Q: The target is bacterial PRTRC system protein C.

Target sequence: MAIQTTTLTRSFSYGGMTLPDPGKSLSLEDVRDVYAAAYPELVSASIEGPEKRGDNLIYTFKKGVGTKG

Starting nanobody, numbered sequentially along its chain: EVKLVESGGGLVQPGGSLRLSCAASGRSLSSLAMGWYRQTPGKQRDLVAGINIYGGTIYGDSVKGRFTISRDNTKNTVYLQMNSLKPEDTAVYYCAAISEIYGAHGGEVYWGQGTQVTVSS

Co-folded model of the target and the binder:
Amino acid sequence: MAIQTTTLTRSFSYGGMTLPDPGKSLSLEDVRDVYAAAYPELVSASIEGPEKRGDNLIYTFKKGVGTKG
Amino acid sequence: EVKLVESGGGLVQPGGSLRLSCAASGRSLSSLAMGWYRQTPGKQRDLVAGINIYGGTIYGDSVKGRFTISRDNTKNTVYLQMNSLKPEDTAVYYCAAISEIYGAHGGEVYWGQGTQVTVSS
Repeated sequence: MAIQTTTLTRSFSYGGMTLPDPGKSLSLEDVRDVYAAAYPELVSASIEGPEKRGDNLIYTFKKGVGTKG
Repeated sequence: EVKLVESGGGLVQPGGSLRLSCAASGRSLSSLAMGWYRQTPGKQRDLVAGINIYGGTIYGDSVKGRFTISRDNTKNTVYLQMNSLKPEDTAVYYCAAISEIYGAHGGEVYWGQGTQVTVSS
């Protein structure tokens, strides 16, 4: 895992919105948990990506992982 | 802008309790989700507890049942009550404010300065 020279910036997406990276040392699940303070449904969200856009790596949180009726 | 002022950290014996405070200014708590995070030496910054603008709460697995997040509308302050403290709770505790998503903006994260909690026998 490279953290030197030209490092792509993590960015996060939820519901078509861009969420800034709250801390580079946080795992993807930890970032999800940061935003779960604002959006509680994210505690069970899946994490997709990354998609590269320019200098950004974009990870997307997707809710709706429930499979039982 | 949002300014956060943390307080309440200190040295405590295992099994003891502390209450951290995070006073927000610049915006009402009604428009901010608030969280407590901690960073242990050599480790990543972990979620401890969060409370959203609707009052919903979340907790990290290692603190469930021991820590309680709450807010005080009259002081625009969020608290973290920490009970049954253990040496592994030793960390710098950071308060964060997450502004509500508004239009195309996904929210901004504001961090406090951190307050040291040390649990040692």

A: Every structure and binding effect discussed here is a computed prediction, not a measurement.

Q: The binder's CDR3 rests I101 against target M17 and Y39, and V109 against target P22 and Y35. How does I101W/V109F affect binding?

A: Predicted binding is impaired, so the start is kept. No reliable pose emerges; the aromatic rings may be too large for these spots.

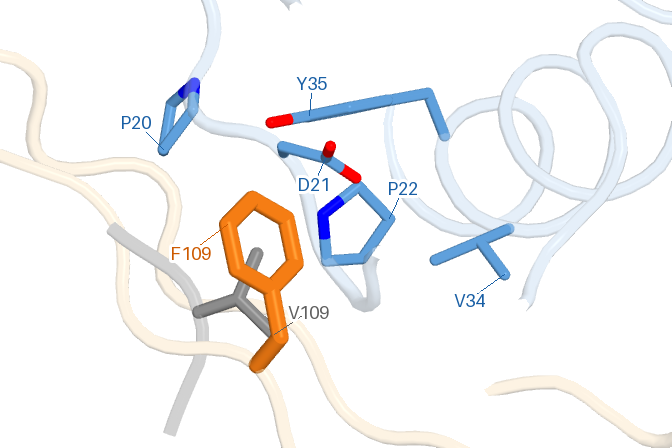
V109F beside target P22, V34 and Y35, with the old side chain gray, the new one orange and target residues blue. Each close-up shows one of several predicted models, with close polar atoms joined by dashes; a bond that most other predictions lack is treated as absent in the text.

Q: I51 in CDR2 grazes target A37, and G103 in CDR3 grazes target M17. Does I51T/G103L make the binder stickier?

A: No, it is predicted to be about equally sticky, and is not kept. T51 still grazes target A37, L103 skims target G15 through M17, and binder N52 gains a hydrogen bond to target A38's backbone. Both replacements may be too peripheral to matter.

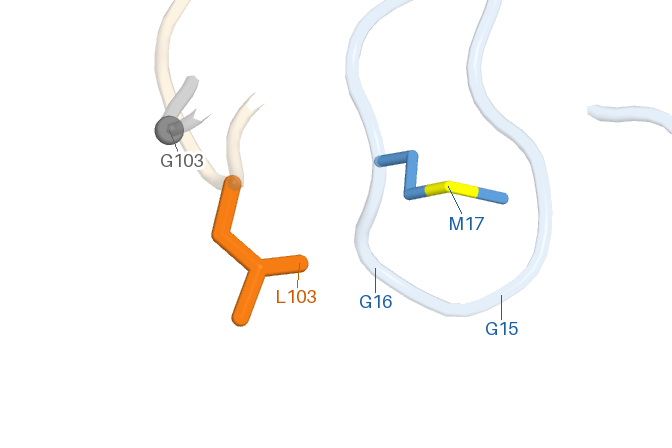
G103L near target G15, G16 and M17, with the old binder overlaid on the new pose.

Q: I58 in CDR2 lies against target A36 and V43. Does I58Y/I101Y, which also alters the contact with target M17 and Y39, strengthen the hold?

A: No, modelled binding weakens, and the binder's placement is uncertain. Tyrosine may fit these largely nonpolar patches less well than isoleucine.

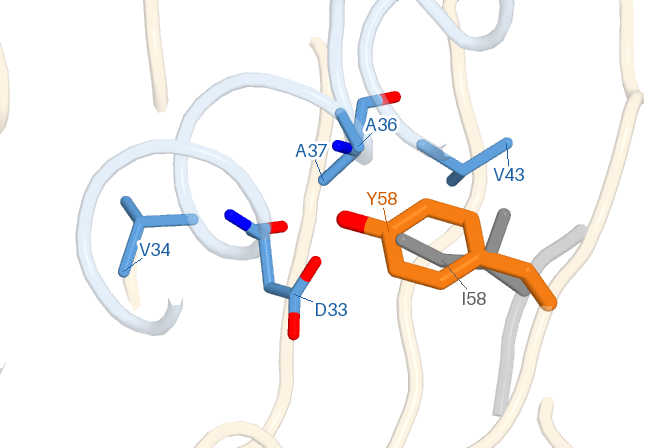
I58Y on the earlier pose, near target A36 and V43.

Q: A33 in CDR1 sits against target A38, while H105 in CDR3 brushes target T18. What does A33I/H105Y do?

A: It impairs predicted binding and leaves no dependable pose. A close alanine-to-alanine contact may lack room for isoleucine, though H105Y could contribute.

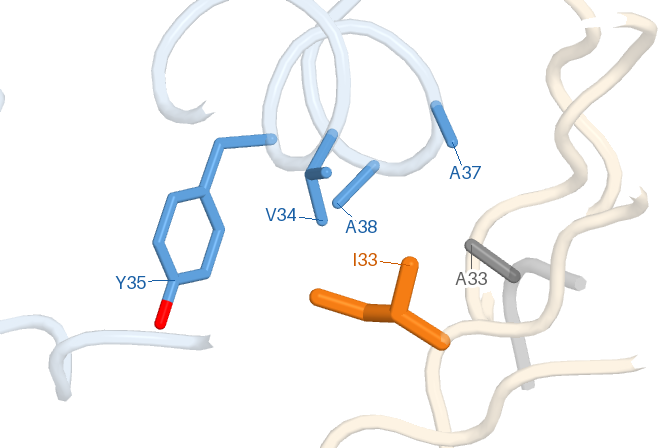
A33I beside target A37 and A38.

Q: Is the binder stickier with I101V/V109I, at the positions meeting target M17, Y39, P22 and Y35?

A: No, it is expected to be less sticky, with no clear pose. Each side chain changes by only one carbon, suggesting a shape-sensitive fit at one position or both.

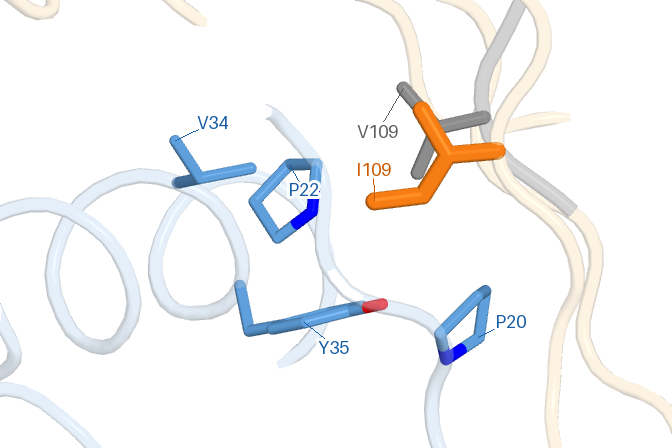
V109I beside target P22, V34 and Y35.

Q: N52 in CDR2 contacts target A38 and P40 and shares a backbone hydrogen bond with target A37. A104 in CDR3 skims target T18. Does N52L/A104Q tighten the hold?

A: No, computed binding is weaker. Without a trustworthy pose, the contacts cannot say why.

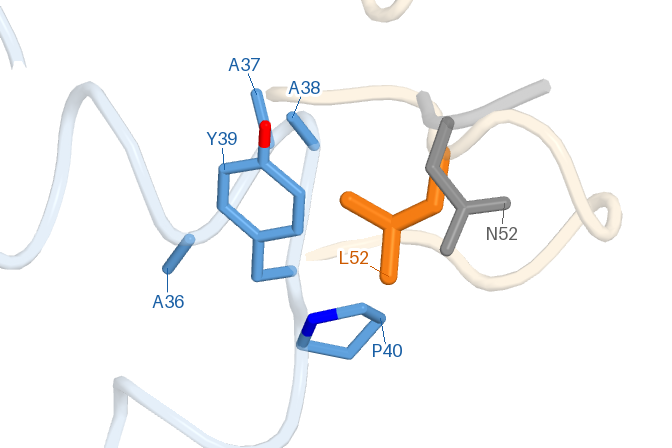
N52L on the earlier pose, near target A37, A38 and P40.

Q: I58M/I101R replaces the isoleucines facing target A36 and V43, and target M17 and Y39. What is the outcome?

A: Impaired binding is predicted, with the pose unresolved. A charge beside target M17 may be costly, as may methionine's flexibility.

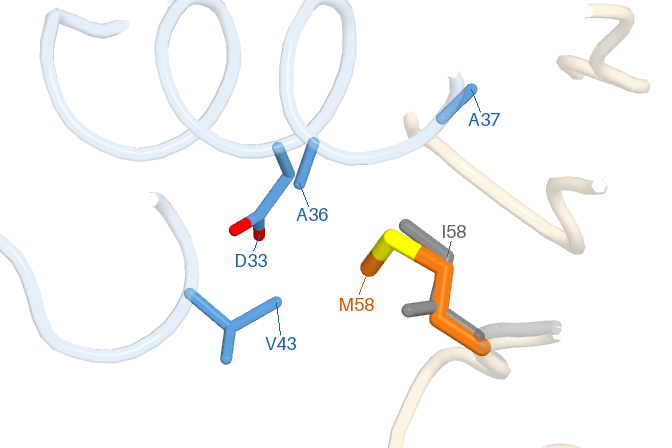
I58M on the earlier pose, near target A36 and V43.

Q: In CDR3, E100 only just reaches target Y39, and E108 target P20. Does E100Y/E108N make the binder stickier?

A: Yes, it is predicted to be stickier and becomes the best design so far. Y100 lies against target A38 and Y39 and hydrogen-bonds to the A38 backbone, while N108 still grazes target P20. Binder G106 loses its backbone hydrogen bond with target T18. Tyrosine's packing plausibly helps, but so might removing two charges near an uncharged surface.

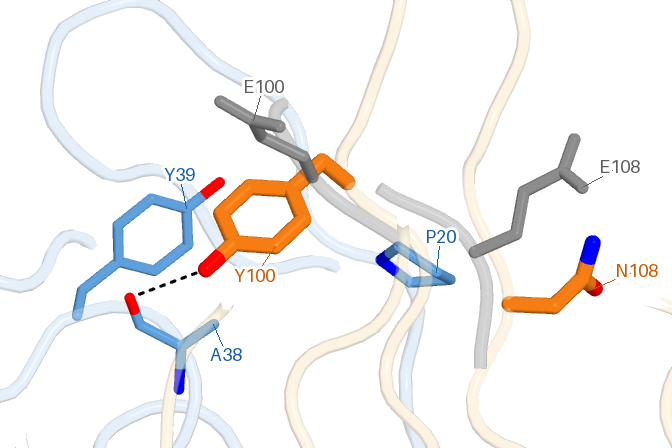
E100Y/E108N with target P20, A38 and Y39.

Q: In that design's CDR3, S99 has no lasting target contact and I101 now leans on target L19. Does S99E/I101V strengthen the hold?

A: Yes, modelled binding strengthens, and both replacements carry forward. E99 makes no steady contact, while V101 meets target M17 and its backbone hydrogen-bonds to target Y39. Binder G107's backbone bonds to target Y35, binder A33 gains contact with target A37, and binder N52 loses its packing against target A38. The smaller valine may let the loop settle. That casts suspicion on V109I earlier, although the backgrounds differ.

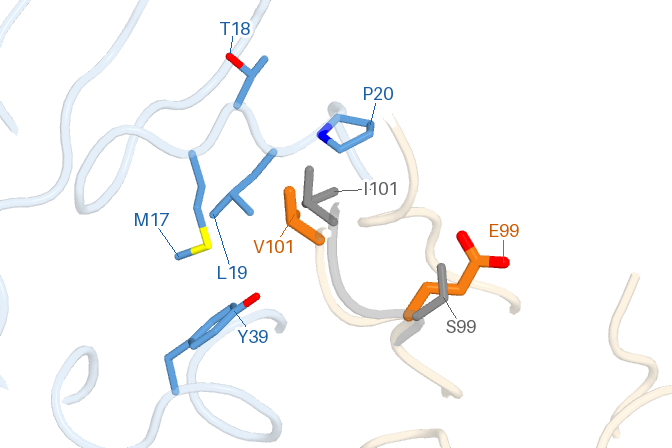
S99E/I101V with target M17, L19 and Y39.

Q: I51 brushes target A37, and V109 nestles among target P22, V34 and Y35. How does I51F/V109Y fare?

A: Predicted binding is greatly impaired, with no credible pose. Crowding at 109 would fit the other enlargements there, though each has a partner replacement.

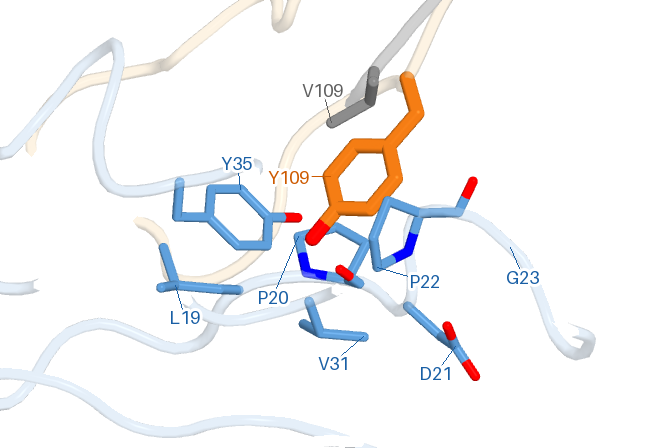
V109Y on the earlier pose, near target P20, P22 and Y35.

Q: G50 in CDR2 grazes target A37, and G107's backbone bonds to target Y35. Is G50L/G107I stickier?

A: No, it is predicted to be far less sticky and cannot be placed reliably. These glycines probably allow a close approach or backbone shape that bulky side chains prevent.

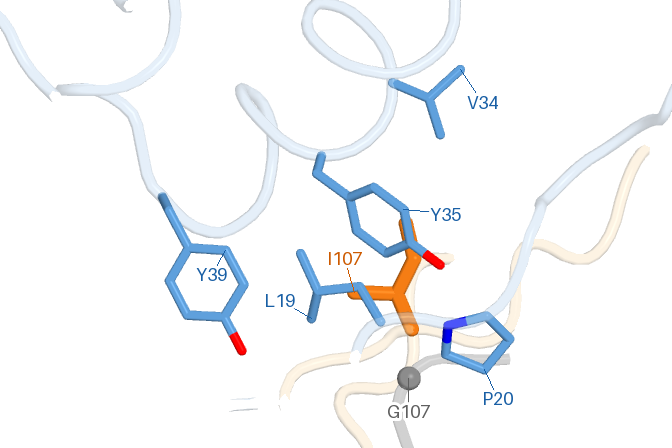
G107I on the earlier pose, near target L19, P20 and Y35.

Q: In CDR3, I98 presses against target Y35 and A38, while Y102 has no consistent contact. Does I98G/Y102L firm up the hold?

A: No, computed binding is much weaker and the pose is uncertain. Glycine likely leaves a gap in the hydrophobic contact, though Y102L may also matter.

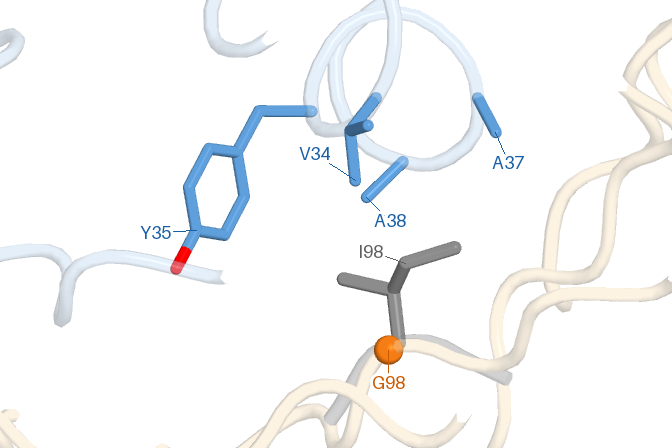
I98G on the earlier pose, near target Y35 and A38.

Q: M34 in CDR1 scarcely reaches target A37, and T57 in CDR2 has no stable contact. What does M34V/T57L do to binding?

A: It improves predicted binding, giving a new best design so far. Neither position changes its contacts. Binder N52 regains target A38, but binder A33 and I58 lose packing against target A37 and A36 respectively, and V101 loses its bond to target Y39. These contacts do not explain the gain.

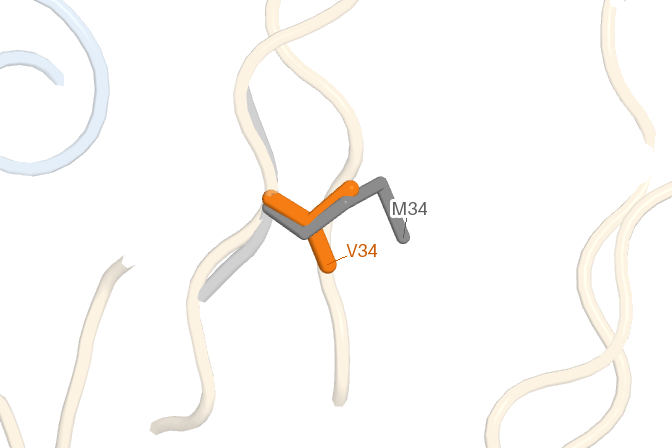
M34V, with no target residue close enough to be drawn.

Q: Binder G35 in CDR1 lightly touches target A37, as N108 does target P20. Does G35R/N108Y add stickiness?

A: No, the variant is expected to be much less sticky, with no settled pose. Arginine may not fit against the target helix, though its effect is not isolated.

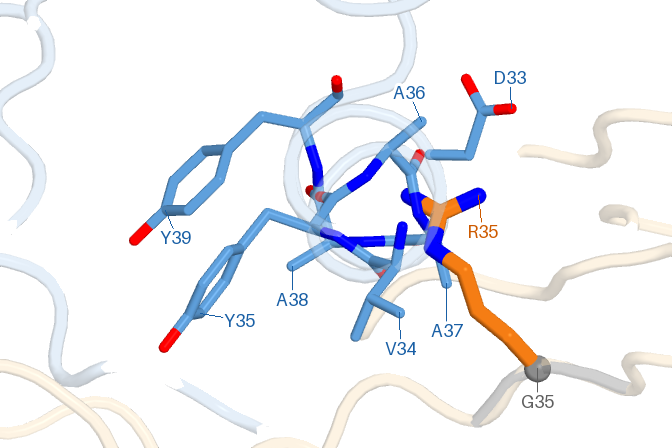
G35R on the earlier pose, near target V34, A37 and A38.

Q: With V101 against target M17 and N108 skimming target P20, does V101L/N108M strengthen the hold?

A: No, modelled binding gets far weaker. Both new residues keep those contacts, but framework Q44 loses its packing against target D30. A longer side chain at 101 may shift the binder.

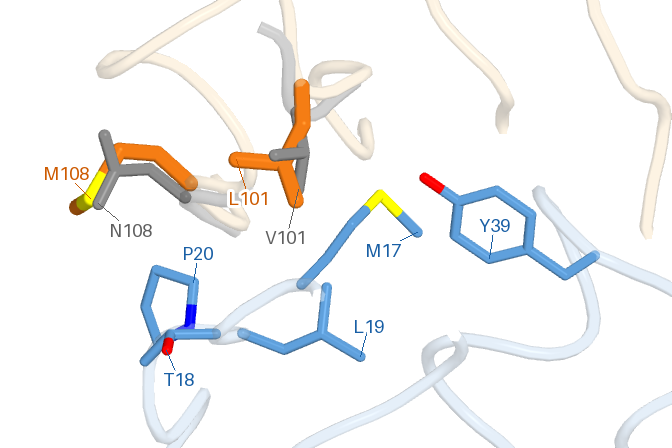
V101L/N108M with target M17, P20 and Y39.

Q: I51W/V101M alters the faint contact with target A37 and the firmer one with target M17. What is the outcome?

A: Predicted binding is severely impaired. Both contacts persist, but framework D46 comes close to target D30. The added bulk may tilt the binder, bringing these negative charges together.

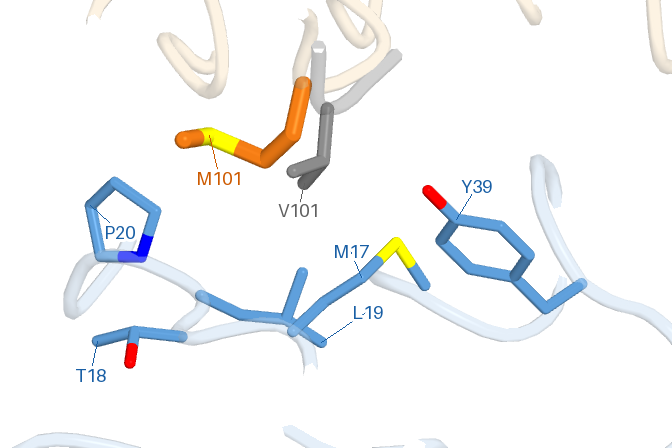
V101M beside target M17, L19 and Y39.

Q: Binder A33 rests on target A38, and G107 bonds to target Y35. Is A33G/G107S stickier?

A: No, it is predicted to be far less sticky. G33 has no lasting contact, and S107 merely brushes target T18, L19, P20 and Y35, without the hydrogen bond. Either loss could be responsible.

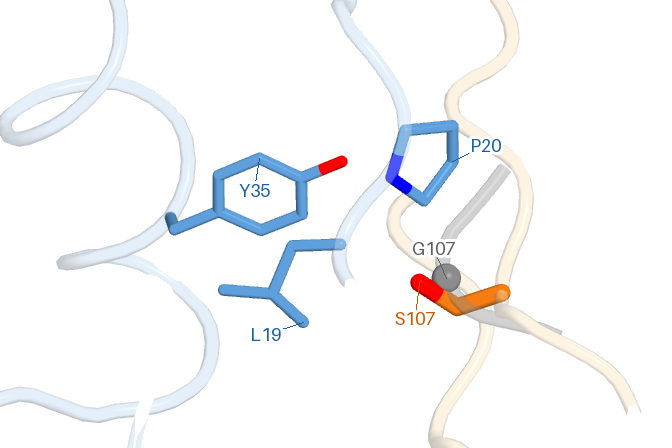
G107S beside target L19, P20 and Y35.

Q: Which design ranks highest overall?

A: The one carrying M34V/T57L/S99E/E100Y/I101V/E108N. It ranks far above the start, with moderate confidence in its predicted interface.

Its sequence: EVKLVESGGGLVQPGGSLRLSCAASGRSLSSLAVGWYRQTPGKQRDLVAGINIYGGLIYGDSVKGRFTISRDNTKNTVYLQMNSLKPEDTAVYYCAAIEYVYGAHGGNVYWGQGTQVTVSS

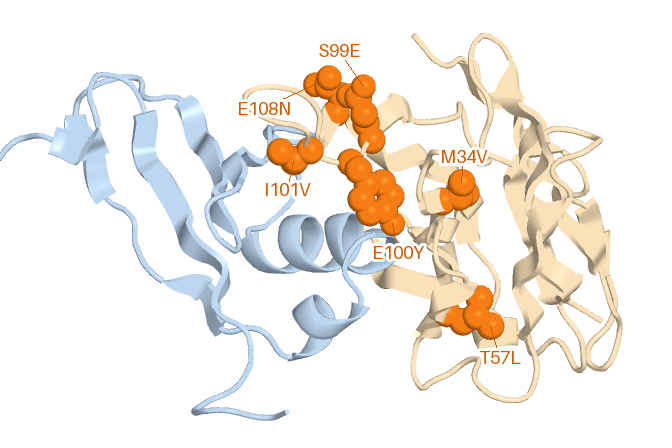
The final complex, with the target pale blue, the binder pale orange and side chains that differ from the start as orange spheres.

Q: What does this target want from a binder?

A: The predictions favor snug, mostly nonpolar packing around target V34 through Y39. On the binder, that means a small alanine at 33, aliphatic I58 and I98, and compact valines at 101 and 109, facing target M17 and P22 respectively. N52 meets target A38, and Y100 supplies both a ring and a hydrogen bond. Framework Y37 and W111 hydrogen-bond to the target backbone, while Q44, R45 and L47 cover target L26, S27, D30 and D33.

They also favor keeping glycine at binder 35, 50 and 107. They disfavor larger residues at 101 and 109, aromatics at 51, stripping the side chain from 33 or 98, and negative charge near target D30. Because every variant pairs two replacements, each single-position preference remains an inference.